Fitting a helical minibinder to the surface of NusG

A surface that mixes oily side chains, exposed backbone and charges of both signs poses a chemical problem: a binder must cover the nonpolar parts without stripping water from polar groups that it cannot pair. The target here, the transcription termination/antitermination protein NusG from Mycoplasmatota, presents such a surface. All structures and binding effects described below are computed, and none has been measured in a laboratory.

The target sequence is: MEQIKWYMISTIRGKEDQVLESLNNRIQAENLLSDFDLDANNGSAFKIFKKPTLSQKEFQKKNEGLEYKVKYVNLYPGYIFAKMHMSDKAWFLIRNTQYVTGLIGSSGKGAKPTPLSNLEIKKMFRQEQEFQRAFDAGENVFGYCVGDVVEIINGIYSGKDGEILSINSKENTVTLKSEGYGKLIEIIVEMENIRKID

The starting minibinder, 84 residues long, is: SPPGAPARELLTRFAFSVALDSVDDGRLARLMRSLLRRINHLPPDDVEGLRRLIEEFIRIVYPSLSRGEAESMAAQLREAMRES

This is the structural model for those sequences.
């Protein structure tokens, strides 16, 4: 018996959830469940790595003691991950699933994809867990990243937009690059006083 | 197999590895995740598109990684393109 390993599947961006659902249905319909580790992700062999975030609206609800919703953002858009034995039948099934664009490591004719190393997959789970820990600690709950373009929504700089140059997750502040009076300026703002423009 | 397939595969693995090592979710991690999406959208036979993405990857990693790591990745990518 060949070992069960983790594989990286490329998909059309925005179709990851549809692909995951389709693959779950098809492996059952094709009697391939024995090739897949359904303990990998709460009854599924397929994983999308995500981070939790709050919108400004949901943050306000939380502060008012109201019910609020957490939004989970895909860390690797266009990619999903599968814990499985890459049998010939499973390989064929995945390749022929709608919106799947490939399997990483399938560069040669007739060559099966190469799995992720144990270290790589451990790093991915640690990355997801660290985002969850930080969110639960109230650190960067909005999910801002360096390079995001944001608008300042409160204070003396209200209405200005800028690009995030750096993030202080512990202080919940960002440093923005913005233009003011014909020059570039750096503005330190609290995360609750900005929002993403995109 | 499509032309440039070994280089496309190697670029994907390098961009993924760099994104994983950038756990602070900084600009480098975002650039690498964006690059992964763009590789995925690139038609399999678009060799010039692949060459442009490789050059972009190399430009990003030289100031961002150690010189030895950047040179090693660049050399392997260029060799993989020549073998295609």
């Amino acid at each position: 018996m060949e070992q069960i390993k983790w594989y990286m599947i490329s998909t059309i961006r925005g179709k990851e959830d549809q692909v995951l659902e389709s693959l779950n249905n098809r492996i059952q319909a094709e009697n391939l469940l024995s090739d897949f580790d359904l303990d990998a992700n709460n009854g599924s062999a397929f994983k999308i790595f995500k981070k939790p975030t709050l919108s400004q609206k949901e943050f306000q609800k939380k502060n008012e003691g109201l019910e609020y919703k957490v939004k989970y953002v895909n860390l690797y858009p266009g990619y999903i991950f599968a814990k499985m034995h890459m049998s010939d039948k499973a390989w064929f099934l995945i390749r022929n699933t709608q919106y799947v664009t490939g399997l990483i490591g399938s560069s040669g004719k007739g060559a099966k994809p190469t799995p992720l190393s144990n270290l790589e997959i451990k790093k991915m789970f640690r990355q997801e867990q660290e985002f969850q820990r930080a969110f639960d600690a109230g650190e960067n709950v909005f999910g801002y990243c360096v390079g995001d373009v944001v608008e300042i929504i409160n204070g003396i700089y209200s209405g200005k937009d800028g690009e995030i140059l750096s993030i202080n997750s512990k202080e919940n502040t960002v440093t923005l690059k913005s233009e003011g009076y014909g020059k570039l300026i750096e503005i330190i703002v609290e995360m609750e006083n900005i929002r993403k423009i995109d | 197999s499509p032309p440039g397939a070994p280089a496309r595969e190697l670029l994907t693995r390098f961009a993924f590895s760099v994104a994983l090592d950038s756990v602070d979710d900084g600009r480098l991690a975002r650039l690498m995740r964006s690059l992964l999406r763009r590789i995925n959208h690139l038609p399999p036979d678009d060799v010039e598109g692949l060459r442009r993405l490789i050059e972009e990857f190399i430009r990003i990693v030289y100031p961002s990684l150690s010189r030895g790591e950047a040179e090693s990745m660049a050399a392997q990518l260029r060799e993989a393109m020549r073998e295609s």

The binder meets NusG through its first two helices and the loop between them. Each variant is made from the parent sequence, meaning the best design so far, and is compared with it. Substitutions are carried forward only when predicted binding improves.

The first variant carries R13F in helix 1, where the binder's Arg13 hydrogen bonds to the backbone of target Thr114. Predicted binding is reduced, and no reliable bound arrangement emerges. Phenylalanine cannot donate that hydrogen bond, which may account for the loss.

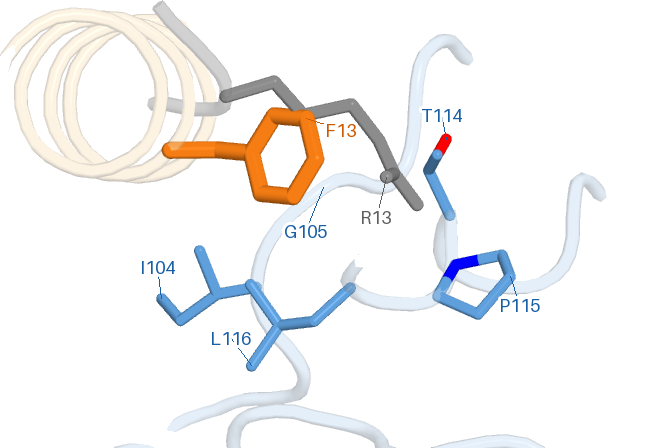
R13F is shown with the old side chain in gray, the new one in orange, and target residues including Ile104, Thr114 and Leu116 in blue. The close-ups each come from a single predicted structure, whose polar contacts are dashed; the discussion ignores those that don't recur across predictions.

D25N removes a charge from the binder's loop, where Asp25 forms a salt bridge with target Lys51 and rests against Phe131 and Cys145. This variant is a better predicted binder and becomes the parent sequence. Asn25 only grazes target Val146, so its contacts do not explain the gain. Possibly a neutral amide is easier to withdraw from water than a carboxylate.

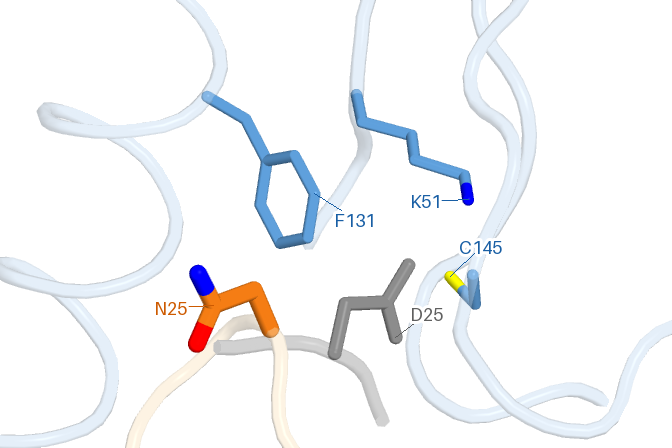
D25N is shown beside target Lys51, Phe131 and Cys145.

R13I, L36F and I39A come together. In the parent sequence, binder Arg13 now pairs with target Glu120, Leu36 lies against target Tyr76 and Tyr79, and Ile39 has no lasting contact with NusG. Predicted binding is greatly reduced, and the binder cannot be placed with confidence. A lost salt bridge or disturbed packing could be responsible, but the effects cannot be separated.

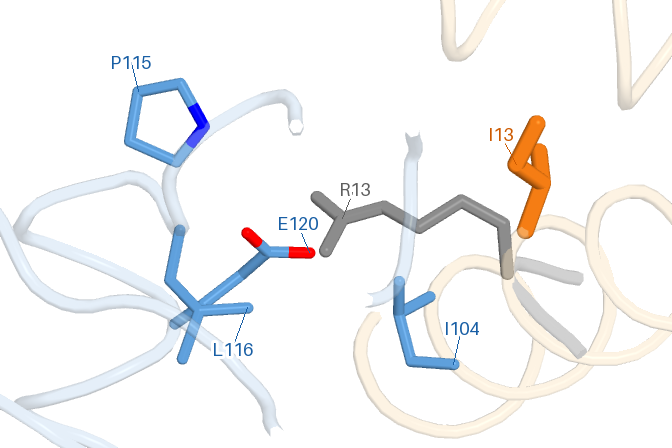
R13I is overlaid on the earlier design's pose, near target Ile104, Leu116 and Glu120.

R13E, R30H and R37F replace three binder arginines. Arg13 pairs with target Glu120, Arg30 pairs with target Asp148, and Arg37 touches Pro77 and the target's own Arg13. The result is a poorer predicted binder. Glu13 and His30 make only glancing contacts, while Phe37 stays against target Arg13. The missing salt bridges plausibly outweigh a new hydrogen bond from binder Arg33 to target Gln127.

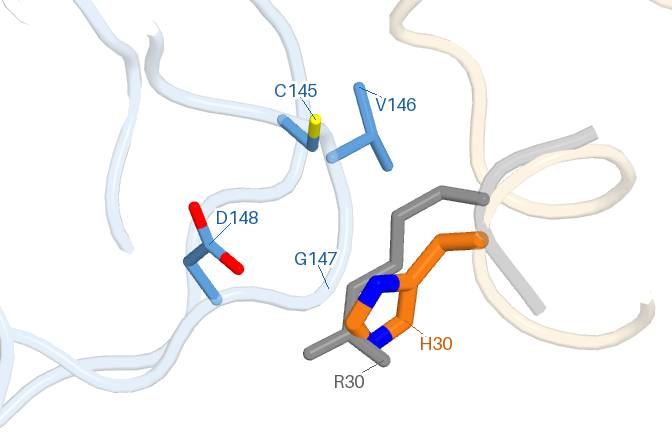
R30H is shown with target Cys145, Val146, Gly147 and Asp148.

R37H alone changes the helix 2 arginine that sits by target Pro77 and close to the like charge of target Arg13. Predicted binding is reduced. His37 touches target Arg13 and hydrogen bonds to it, but no longer reaches Pro77. The packing of the long arginine chain may be worth more than relief from the apparent repulsion.

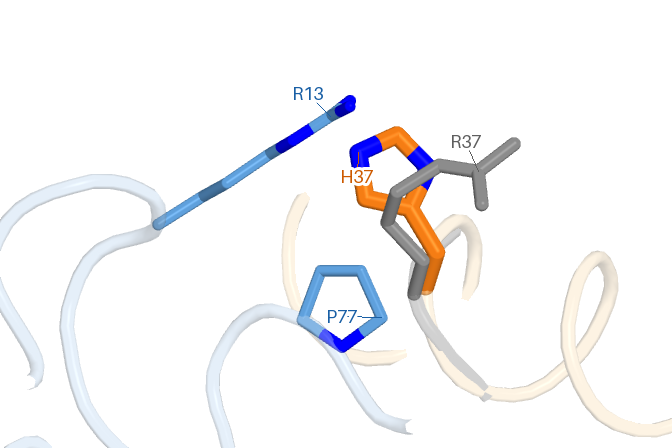
R37H is shown beside target Arg13 and Pro77.

L36E puts an acid in place of binder Leu36, which nestles against target Tyr76 and Tyr79 and hydrogen bonds to Tyr79 through its backbone. Predicted binding falls sharply, with no dependable model of the complex. A likely reason is the cost of burying a charge against aromatic rings that offer little compensation for lost water.

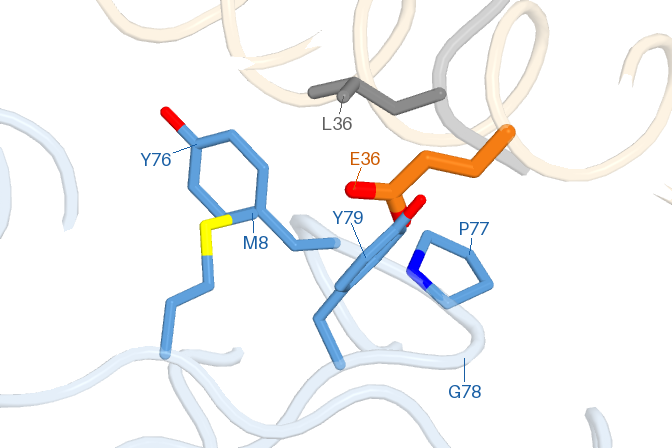
L36E is overlaid on the earlier design's pose, near target Met8, Tyr76 and Tyr79.

The next variant combines R27Y, R30I and R37Y. Binder Arg27 and Arg30 form salt bridges with target Glu163 and Asp148, respectively, and Arg37 leans on target Arg13 and Pro77. This is a much poorer predicted binder, and its placement is uncertain. Leaving the target's acids without positive partners probably contributes, although no single substitution can be blamed.

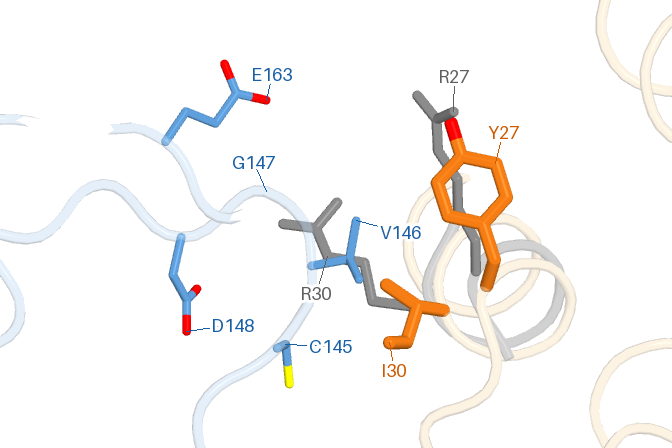
R30I and R27Y are shown near target Val146, Asp148 and Glu163.

N40Y alters binder Asn40, which hydrogen bonds to target Thr101 and to the backbone of Thr11 and Gly78. Predicted binding is reduced. Tyr40 bonds to the backbone of target Arg13 instead, and the binder shifts, gaining contacts through its own Arg13 but losing others at Glu9, Arg27 and Arg30. A compact amide, able to both donate and accept hydrogen bonds, seems to suit this spot better than a large ring.

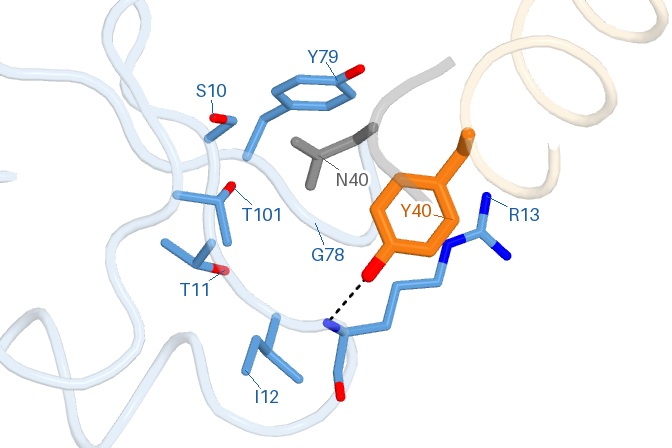
N40Y is shown among target Thr11, Arg13, Gly78, Tyr79 and Thr101.

L20Y and D24Q now accompany N40Y. Binder Leu20 lies against target Glu120, Lys123 and Met124, Asp24 hydrogen bonds to target Gln127, and Asn40 holds the network just described. Predicted binding is greatly reduced, and no trustworthy pose results. Since N40Y alone costs less, at least one of the other substitutions probably adds to the damage.

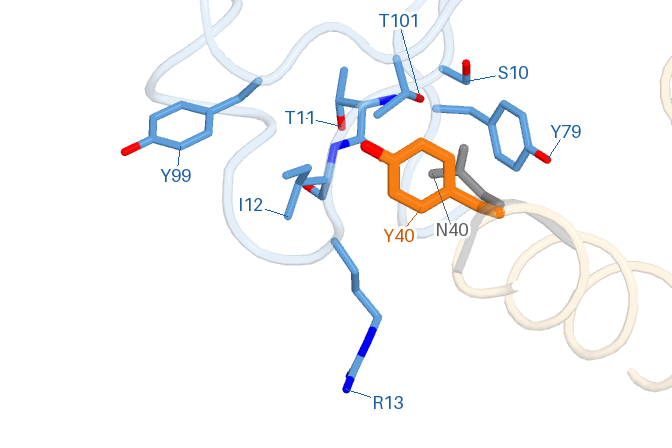
N40Y is overlaid on the earlier design's pose, near target Thr11, Tyr79 and Thr101.

G26N, R30Q and L36F span the binder's loop and helix 2. Gly26 brushes target Val146, Arg30 pairs with target Asp148, and Leu36 meets target Tyr76 and Tyr79. The variant is a far poorer predicted binder. Asn26 finds no steady partner and Gln30 loses the salt bridge. Phe36 reaches the tyrosines and target Met8, but the binder moves and sheds contacts along helix 2, perhaps to make room for the ring.

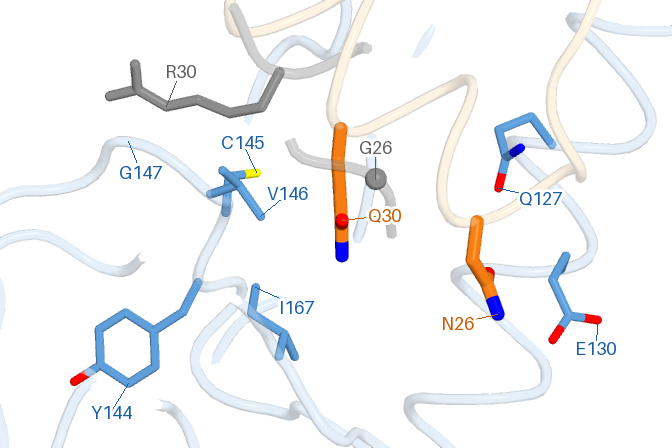
R30Q and G26N are shown near target Cys145, Val146 and Ile167.

L31Q, P63R and M73F fall in binder helices 2, 3 and 4, at positions with no steady target contact. Predicted binding is improved, and all three join the parent sequence. The new residues make no steady contact either, though binder Arg13 regains its bond to the backbone of target Thr114 and Arg30 loses touch with target Cys145. An indirect effect on the binder's fold is possible, but the contacts give no clear explanation and single out no substitution.

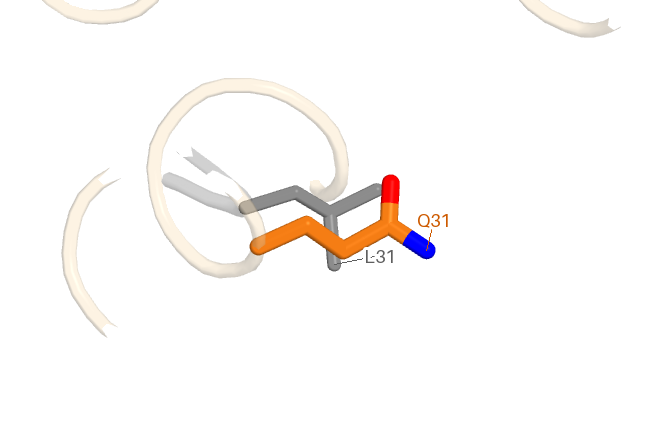
L31Q is shown with no target residue close enough to be drawn.

S1Y, R27F and R37E are tried together. Binder Ser1 skims the target loop from Ser107 to Lys109, Arg27 pairs with target Glu163, and Arg37 touches target Arg13 and Pro77. Predicted binding is reduced. Tyr1 settles against the loop, Glu37 forms a salt bridge with target Arg13, and Phe27 keeps a contact with target Val146. These attractive features apparently fail to repay the lost contacts with Glu163 and Pro77.

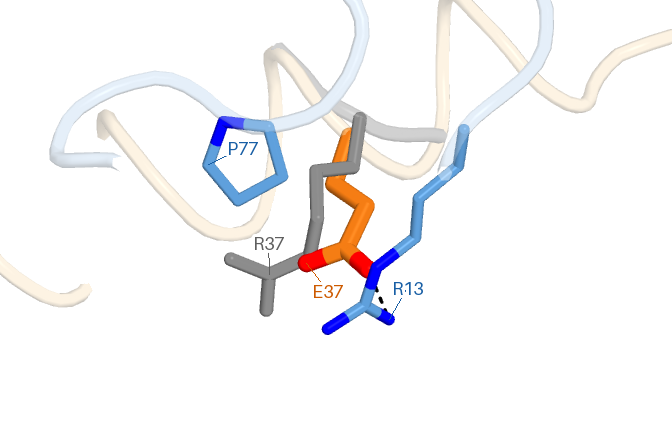
R37E is shown beside target Arg13 and Pro77.

L36F by itself enlarges the binder leucine that rests on target Tyr76 and Tyr79. Predicted binding drops steeply. Phe36 contacts target Met8 and Tyr79, and the pose shifts, breaking hydrogen bonds made by binder Arg13, Asp24 and Asn25. Together with L36E, this suggests that the position needs leucine's size and shape as well as its nonpolar character.

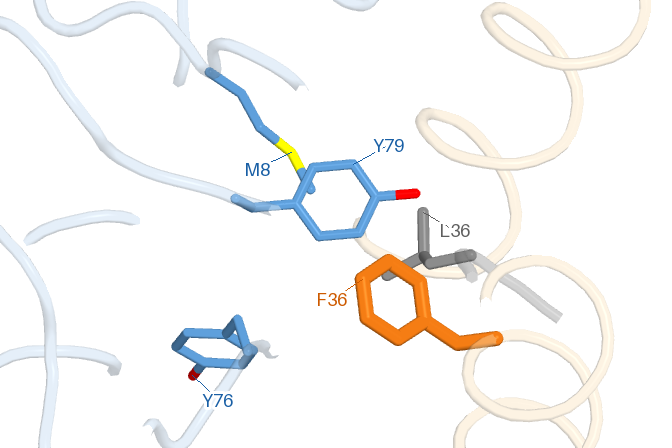
L36F is shown with target Met8, Tyr76 and Tyr79.

L20F makes the same exchange in helix 1, where binder Leu20 fits against target Glu120, Lys123 and Met124. The outcome is a much poorer predicted binder with no well-defined bound position. The rigid ring may be too bulky for the space between the binder's helix and the target's.

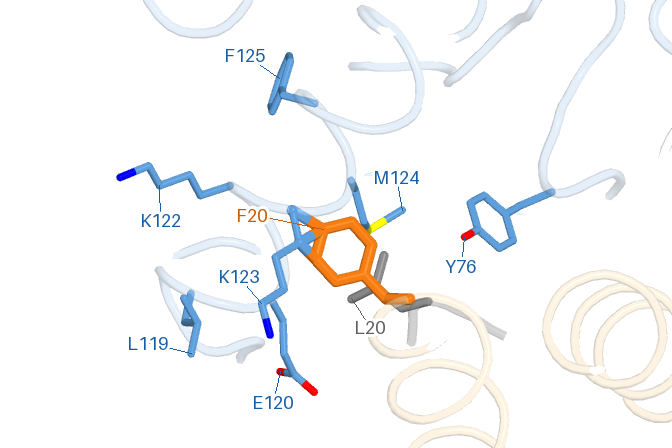
L20F is shown near target Tyr76, Glu120, Lys123 and Met124.

F16R replaces binder Phe16, whose ring sits among target Met8, Tyr76, Phe81 and Met124. Predicted binding is reduced. Arg16 still touches the methionines and forms a salt bridge with target Glu120, but it leaves the aromatic residues, and binder Thr12 and Leu36 lose their packing against target Tyr79. The new ion pair seems a poor trade for a well-filled hydrophobic patch.

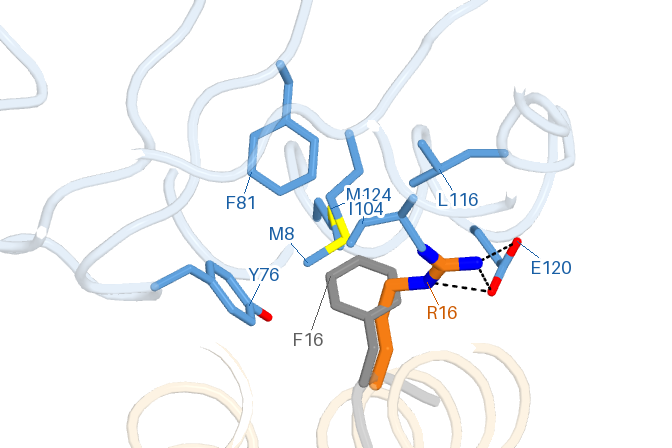
F16R is shown among target Met8, Tyr76, Phe81, Glu120 and Met124.

T12W introduces tryptophan where binder Thr12 touches target Tyr79 and Ile104. This variant is a poorer predicted binder. Trp12 lies on target Ile104 and Gly105, and the binder repositions, making some new contacts while its Phe16 leaves target Tyr76 and its Arg13 releases target Thr114. The large indole probably displaces helix 1.

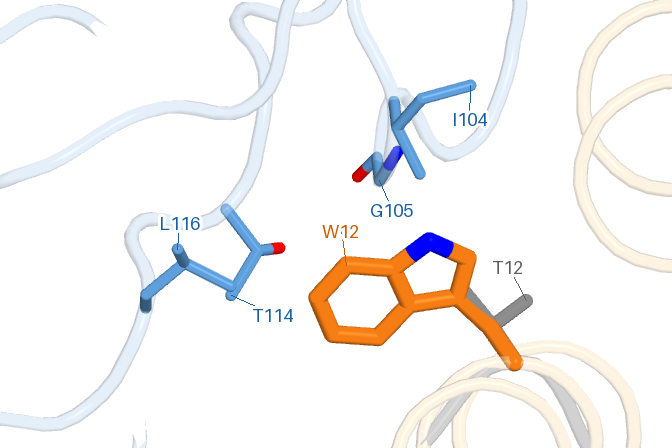
T12W is shown with the old binder laid onto the new pose, near target Ile104, Gly105, Thr114 and Leu116.

E9D shortens binder Glu9, which rests against target Ile104 and Gly105, by one methylene group. Predicted binding is greatly improved, and the substitution enters the parent sequence. Asp9 hydrogen bonds to the backbone of target Gly105, Ser106 and Ser107, and binder Pro6 now also meets Ser107. Because the charge is the same, geometry is the likely cause: the shorter, less flexible side chain appears to hold its carboxylate where the loop's backbone NH groups can reach it.

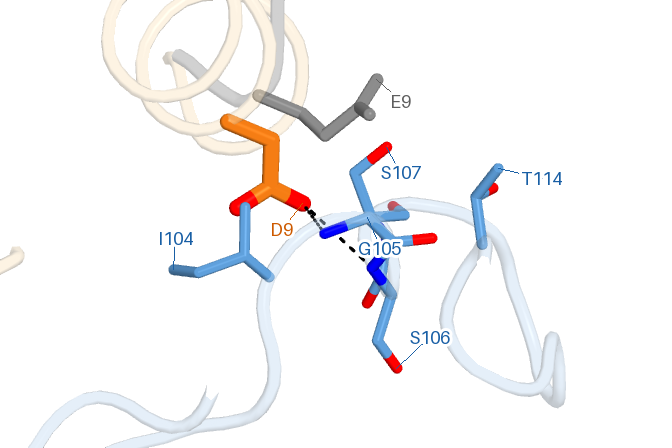
E9D is shown beside target Ile104, Gly105, Ser106 and Ser107.

P6K, D9Q and F16M all lie in binder helix 1. Pro6 touches target Ser107, Asp9 bonds to the backbone of the same loop, and Phe16 fills the hydrophobic patch. Predicted binding is greatly reduced. Lys6 hardly reaches Ser107 and Gln9 bonds only to target Gly105, while Met16 keeps most of the ring's partners. The thinner hydrogen bonding is a plausible cause, though this variant does not isolate it.

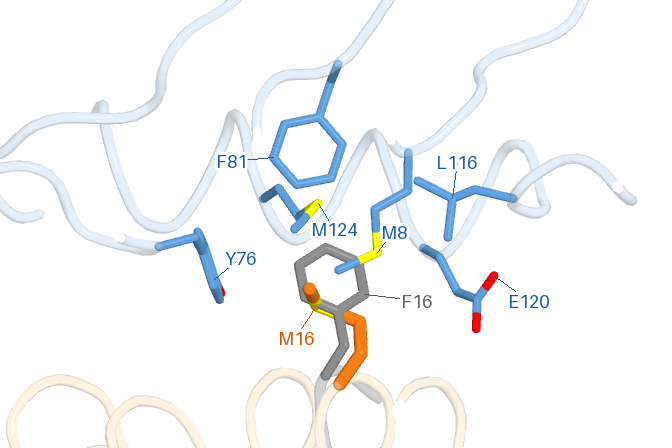
F16M is shown among target Met8, Tyr76, Phe81, Leu116 and Met124.

The best design overall carries E9D, D25N, L31Q, P63R and M73F. It is a far better predicted binder than the starting design, and its interface is modelled with confidence.

Its sequence is: SPPGAPARDLLTRFAFSVALDSVDNGRLARQMRSLLRRINHLPPDDVEGLRRLIEEFIRIVYRSLSRGEAESFAAQLREAMRES

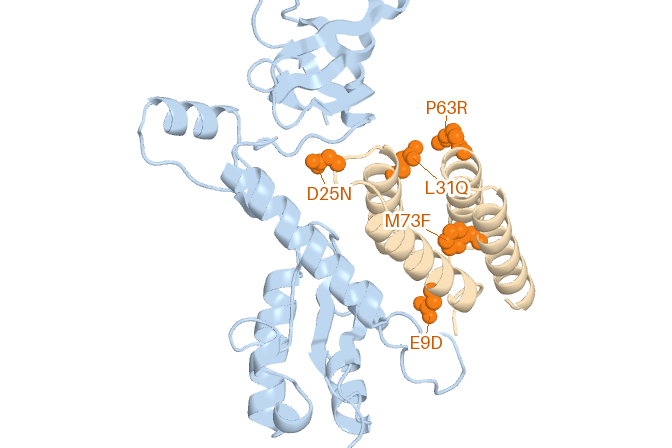
The whole final complex is shown with the target in pale blue, the binder in pale orange, and side chains that differ from the start as orange spheres.

Against this target, the predictions favor a closely fitted nonpolar center. Binder Phe16 covers the patch formed by target Met8, Tyr76, Phe81, Leu116 and Met124, Leu20 meets the target helix around Lys123, and Leu36 rests on target Tyr76 and Tyr79. The larger aromatic residues tried at binder positions 12, 20 and 36 are disfavored, as are the charges tried at 16 and 36.

Around that center, the predictions favor short polar side chains that can pair with exposed target backbone, above all Asp9 against Gly105 to Ser107, and also Asn40 against Thr11 and Gly78. Neutral asparagine is preferred to aspartate at binder position 25. Arginines at binder positions 13, 27 and 30 match target Glu120, Glu163 and Asp148 and appear worth keeping, although the evidence for 27 and 30 comes only from combined substitutions. Binder Arg37 also fares better than its replacements despite the nearby like charge, and positions away from the interface can help as a group. What the predictions repeatedly discourage is gaining a new local contact at the expense of the fit across the rest of the site.